Interviewer: Methionine is the signature residue of this site on a polyketide cyclase/dehydrase from Actinomycetes, turning up in both strands and loops.

The target sequence is MPNVTVSKELPVSKEQAWALLTDLSRYEEWLSLHQGWRSELPAELSQGAKVTEIIAIMGMANKIEWNFDSYEAPSTVRMSGTGMAGVKIAFTLSVQENGSGSAASIDADFSGQMVVGAIGTAIAKTARKELEQSLDTFAGLLG

The starting minibinder, 78 residues long, is DEVAAFFRFVLRFYRDSIERLRRRFRGDPLLARFREAVARFRARFEEVARRGITPADQEELFRMEREASDYLLRLEAQ

Computed backbone of the complex, before any changes:
Amino acid sequence: MPNVTVSKELPVSKEQAWALLTDLSRYEEWLSLHQGWRSELPAELSQGAKVTEIIAIMGMANKIEWNFDSYEAPSTVRMSGTGMAGVKIAFTLSVQENGSGSAASIDADFSGQMVVGAIGTAIAKTARKELEQSLDTFAGLLG
Amino acid sequence: DEVAAFFRFVLRFYRDSIERLRRRFRGDPLLARFREAVARFRARFEEVARRGITPADQEELFRMEREASDYLLRLEAQ
């Protein structure tokens, strides 16, 4: 099943990186896959929270109802949902201390019947490129 | 109609893949079979999308997608 992991070292504290990484209202500033929110955003994230997002990959918009499967501030948050044709998607966002700064990571998992073959490979390749670029933008917002 | 939008995306992906490989594999029987598989897939999708895609139709469309995927992976392995 396709899996993508990207990371970027950051010149700010773990807490500063976490604050931006988990501010859903600012995703439009850095996350290239993000097309918009289709629900109210909670004032604070927590396990069990739900939000609806439009994400686009390879020119296809997907409406995802995310469930926050875990929320462990200021280190890790996991959200999962179902996209088109039953494709399950999970994002794990994390930050770690790294010397006097930090590192942010995004792990994206795709599973389902349609992502097994050639199109799944293309999705993973595209997602990796877009998430790498997004983390570059993310770092620029911090530094 | 989310299912129909999904399969339109899938068929666009295969159309673009055929265009990308056309010059490199001109005259190659494997490319010809890939094009034929995609054409059958598109024709069937258009037929079932007109009346509404049932779960059984969806299973059929996934099987056709699997066939197209196999051809594409074989072409790209060359």

How do they meet?

Designer: Binder helix 1 lays F6, F9 and F13 across the target's methionines and a nonpolar helical surface, while helix 3 reaches target M114 and A118. Every structure and every shift in binding here is computed, with no measurement to confirm it. Each variant mutates the template, meaning the best binder so far.

Interviewer: What do F9->V and L73->Y do?

Designer: Predicted affinity falls. F9 spans target M58, M60 and I119, whereas the short valine reaches only M60. Y73 gains a hydrogen bond to target T121, but binder L72 leaves target A118. The missing ring is a plausible cause, though neither mutation is isolated.

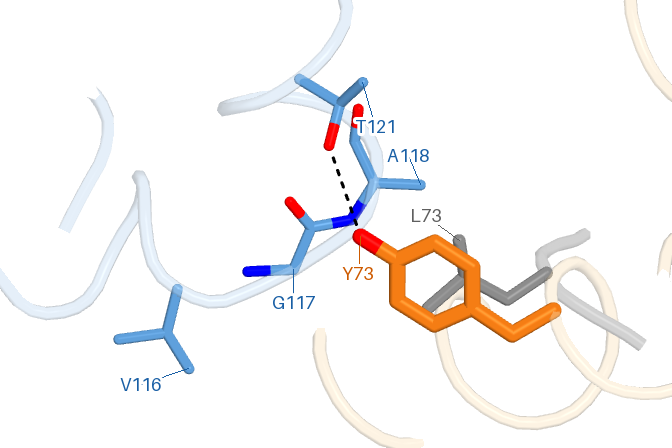
L73->Y, with the old side chain gray, the new one orange, and target V116, G117, A118 and T121 blue. These views use one predicted model apiece and draw its polar contacts as dashes; some don't hold up in repeat predictions, and the text doesn't count them.

Interviewer: And F62->L, in helix 3?

Designer: Predicted binding hardly changes, so the template stays. Either hydrophobic side chain rests against target M114.

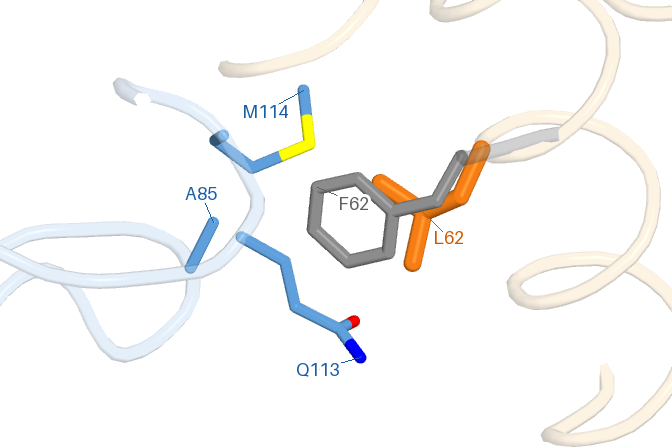
F62->L beside target A85, Q113 and M114.

Interviewer: What about V3->I, F6->W and L72->V?

Designer: This is a better predicted binder and becomes the template. I3 newly reaches target A85, and W6 adds target M60 while keeping M84, A85 and M114. V72 still meets target A118. Broader nonpolar coverage probably helps, but the credit belongs to the set.

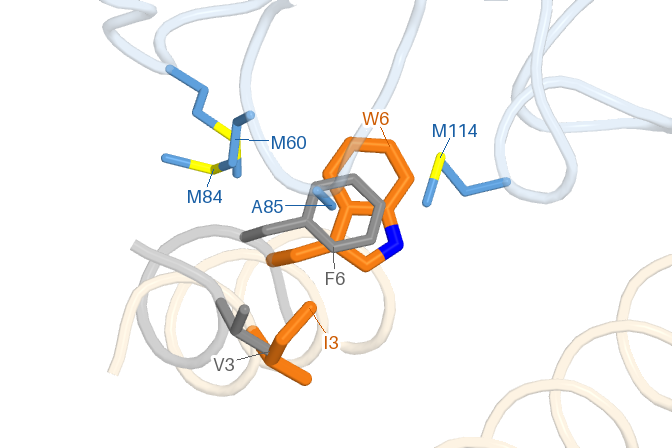
F6->W and V3->I among target M60, M84, A85 and M114.

Interviewer: Suppose we take W6->F, E65->N and S69->M.

Designer: Predicted affinity falls sharply, and no reliable bound arrangement emerges. Methionine lacks the hydroxyl with which S69 can hydrogen-bond to the target's A118 backbone, and the ring at position 6 shrinks. Either could matter, as could changing E65, which grazes target I119.

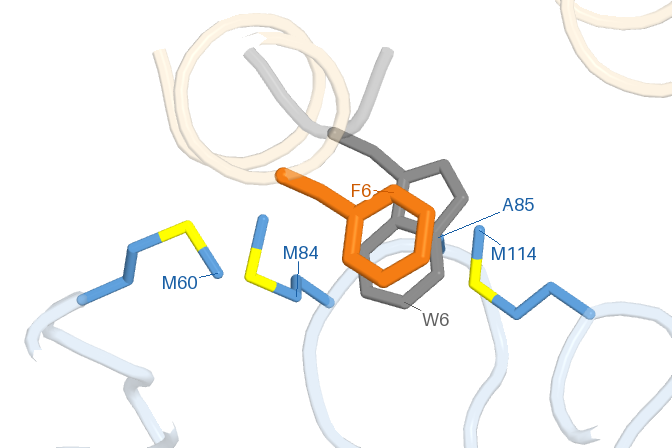
W6->F with target M60, M84, A85 and M114.

Interviewer: How do F13->I and S69->L fare?

Designer: The calculation strongly disfavors them and cannot place the binder with confidence. The pair removes both the ring lying on target A118, I119 and A122 and the serine hydroxyl, so their effects cannot be separated.

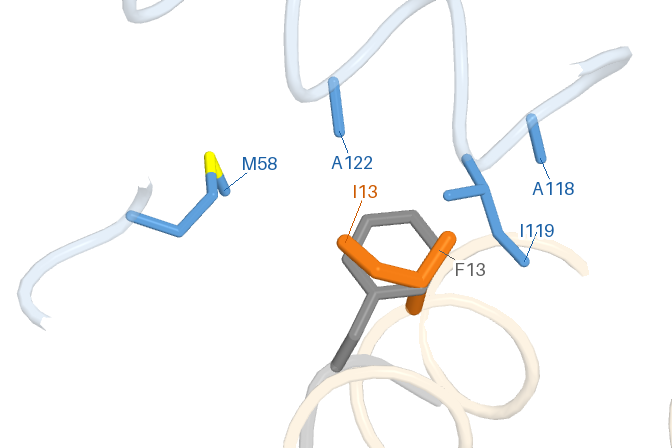
F13->I near target M58, A118, I119 and A122.

Interviewer: And F25->Y, A56->E and F62->I?

Designer: Predicted affinity is about level, and none is kept. Positions 25 and 56 make no lasting contact, while I62 meets target Q113 and M114 as phenylalanine does. Binder F7 and Q58 pick up target M114 without evident benefit.

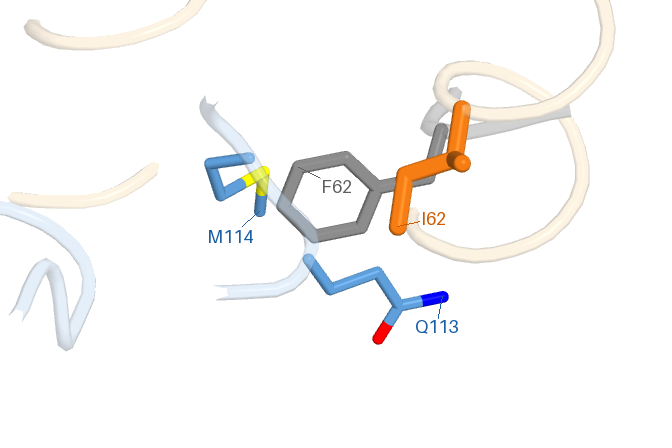
F62->I beside target Q113 and M114.

Interviewer: What does F9->L do alone?

Designer: It gives a poorer predicted binder. Leucine keeps target M58 and M60 but misses I119, and binder W6 loses target M60. Hydrophobicity alone seems insufficient here; a broad aromatic face may fit the flexible methionines better.

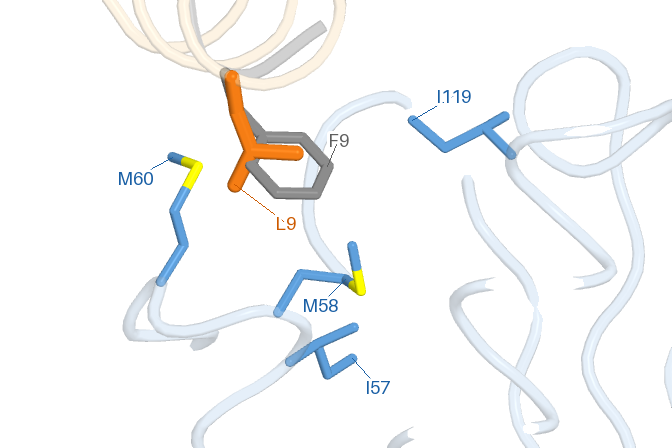
F9->L among target I57, M58, M60 and I119.

Interviewer: What about F13->Y with V72->N?

Designer: They are predicted to diminish binding. Y13 keeps target I119 and A122 but loses A118, which N72 still touches. Binder W6 and L73 gain target I119 and G117, respectively. Both mutations bring polar groups to a nonpolar surface, which may outweigh those gains.

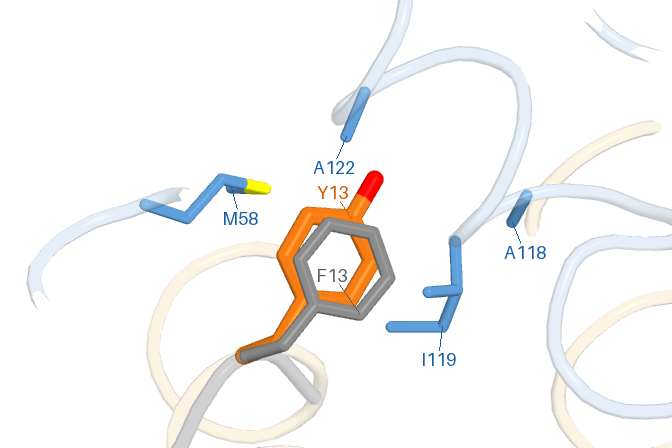
F13->Y with target M58, A118, I119 and A122.

Interviewer: And F9->I, F13->L and Y14->F together?

Designer: That is a far poorer predicted binder, with no dependable model of the complex. Y14 only brushes the target, so losing the two rings that cover target M58, M60, I119 and A122 is the likelier explanation.

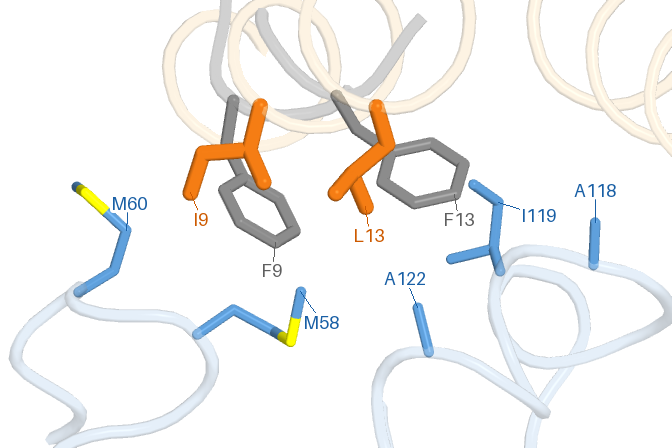
F13->L and F9->I near target M58, M60, I119 and A122.

Interviewer: What comes of A5->R and F41->L?

Designer: Predicted affinity rises, and both join the template. Where alanine scarcely reaches the target, R5 lies against target M84 and hydrogen-bonds to the A61 backbone. Binder E2 gains a bond to the target's A85 backbone, binder W6 and Y14 gain target I119, and V72 eases off target A118. L41, in helix 2, has no steady contact, so arginine seems the likelier contributor, though it is not isolated.

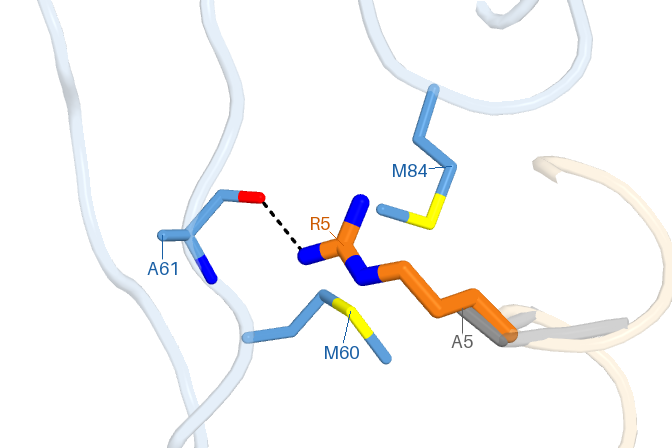
A5->R beside target M60, A61 and M84.

Interviewer: How about F9->Y, R12->Q and F13->I?

Designer: They are predicted to diminish binding greatly. Y9 keeps its packing and adds a hydrogen bond to the target's G59 backbone, but I13 loses target A118 and A122, and Q12 gives up arginine's glancing contact. This again suggests a role for the ring at 13.

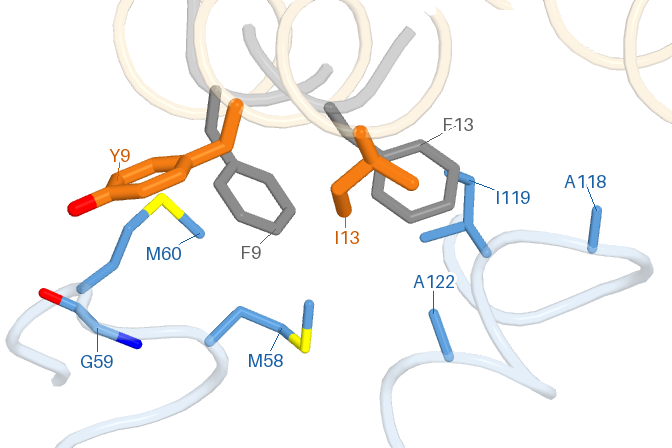
F13->I and F9->Y with target M58, G59, M60, A118, I119 and A122.

Interviewer: And F9->W?

Designer: The calculation has no real preference, so F9 stays. Tryptophan keeps target M58 and M60, adds I119 and hydrogen-bonds to the M58 backbone. Binder F13 loses target M58 and Y14 loses target I119, perhaps cancelling the gain.

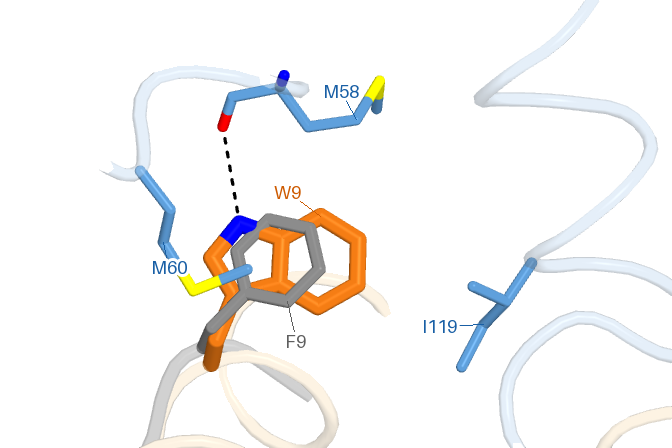
F9->W among target M58, M60 and I119.

Interviewer: What happens with V72->R?

Designer: Predicted affinity falls steeply, and the binder's placement becomes uncertain. Valine only skims target A118, so lost contacts explain little. A long, charged side chain may be hard to accommodate by that nonpolar helix.

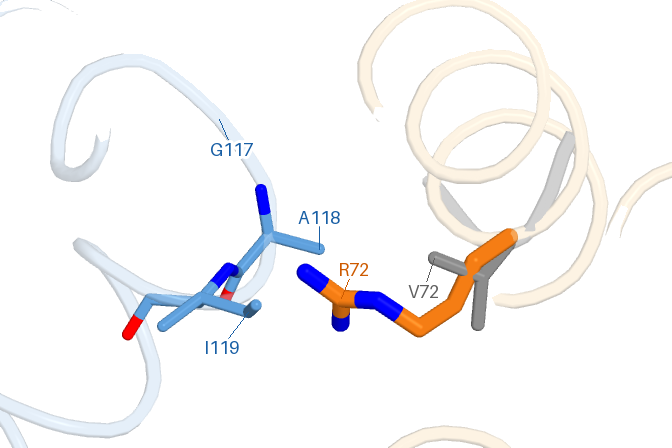
V72->R, overlaid on the template's pose, near target G117, A118 and I119.

Interviewer: What does F62->L do in the present template?

Designer: It is predicted to boost binding and is carried forward. Leucine keeps target M114 and releases Q113. Binder W6 gains target V87 and binder Q58 gains target M114, while V10 and Y14 leave target I119. The same mutation is neutral in the starting design, so its value apparently depends on the surrounding residues.

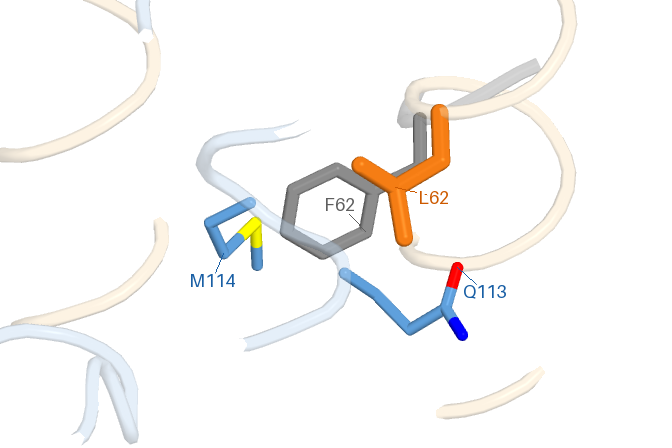
F62->L beside target Q113 and M114.

Interviewer: And E2->L, W6->V and R66->W?

Designer: The calculation heavily disfavors them, and the binder sits differently. The hydrogen bonds from E2 and R66 to the target backbone at A85 and Q113 disappear, and valine covers less than tryptophan. W66 lands by target I54, A61 and K63, apparently without compensating.

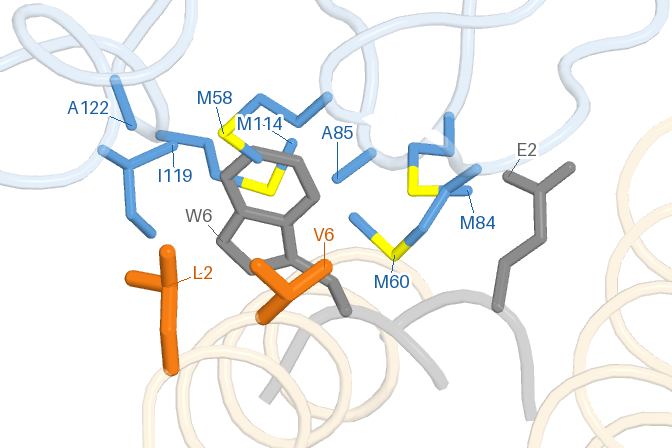
W6->V and E2->L with target M60, M84, A85, M114 and I119.

Interviewer: What about L62->I, R66->Y and L73->E?

Designer: The result is a much poorer predicted binder. I62 still meets target M114, while Y66 keeps target V116 but loses the Q113 backbone bond. E73 adds a bond to the target's A118 backbone. Losing arginine, or partly burying an acid, may be the cost.

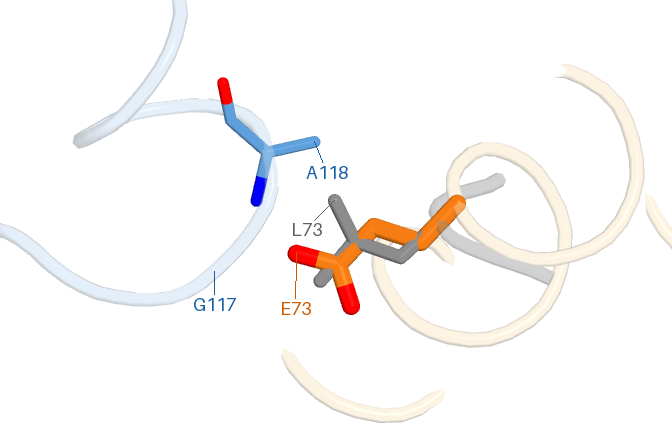
L73->E beside target G117 and A118.

Interviewer: And L73->K alone?

Designer: Predicted affinity holds roughly steady, and the template is unchanged. Lysine keeps target G117 but leaves A118. Binder R66 also loses its bond to target Q113, while E2 and L62 gain packing, so that bond alone seems dispensable.

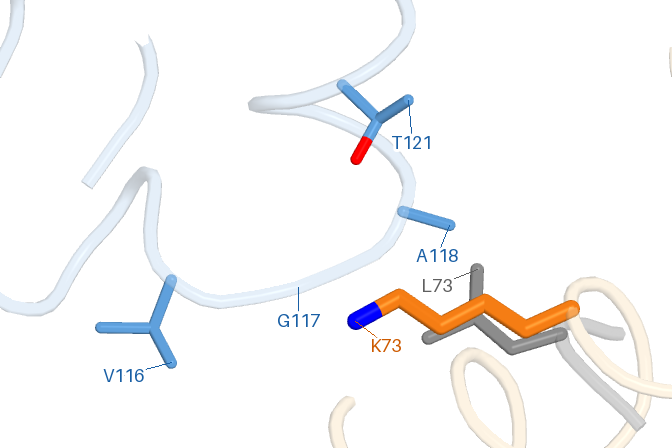
L73->K near target V116, G117, A118 and T121.

Interviewer: How do L62->Y, R66->I and L73->M fare?

Designer: They are strongly disfavored by the calculation. Y62 hydrogen-bonds to the target's Q113 backbone but abandons M114, and I66 loses its Q113 bond and hardly reaches target V116. Binder W6 loses target V87, while M73 preserves leucine's contacts. Looser packing on the target loop is a plausible cause.

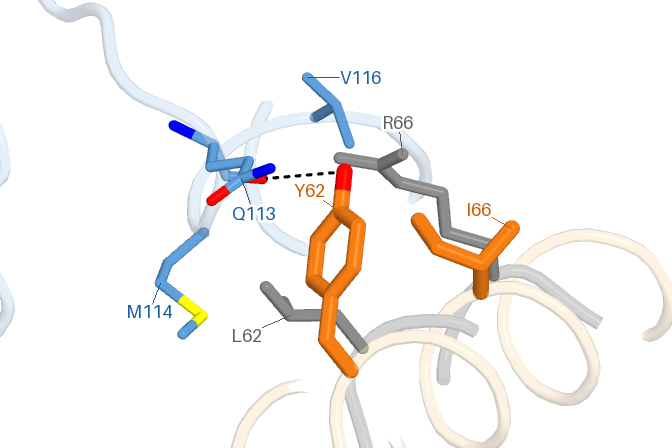
L62->Y and R66->I with target Q113, M114 and V116.

Interviewer: Which design comes out best overall?

Designer: The one carrying V3->I, A5->R, F6->W, F41->L, F62->L and L72->V, a far better predicted binder than the start, with a confidently modelled interface.

Its sequence is DEIARWFRFVLRFYRDSIERLRRRFRGDPLLARFREAVARLRARFEEVARRGITPADQEELLRMEREASDYVLRLEAQ

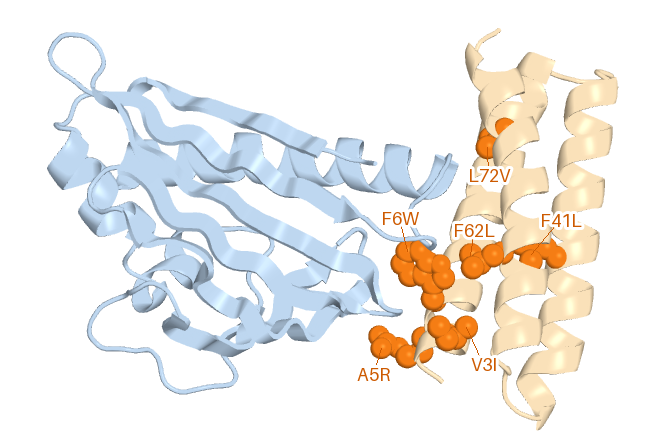
The whole final complex, with the target pale blue, the binder pale orange and side chains that differ from the start as orange spheres.

Interviewer: So what does this target want from a binder?

Designer: The predictions favor an aromatic stripe along helix 1: tryptophan at 6 among target M60, A85, V87 and M114, phenylalanine or tryptophan at 9 against target M58 and M60, and phenylalanine at 13 over target A118, I119 and A122. Binder E2, I3 and R5 border this stripe at target M84 and A85.

On helix 3, they favor leucine at 62 against target M114, arginine at 66 along target V116, and serine at 69 bonding to the target's A118 backbone, while 73 accepts leucine or lysine. Support for positions 6, 13, 66 and 69 comes only from combined mutations.

They argue against aliphatic replacements for the rings, arginine at 72, and bulky nonpolar residues at 69. Hydrogen bonds gained at the expense of nonpolar packing show no predicted benefit in the variants at 9 and 62, so preserve the packing first.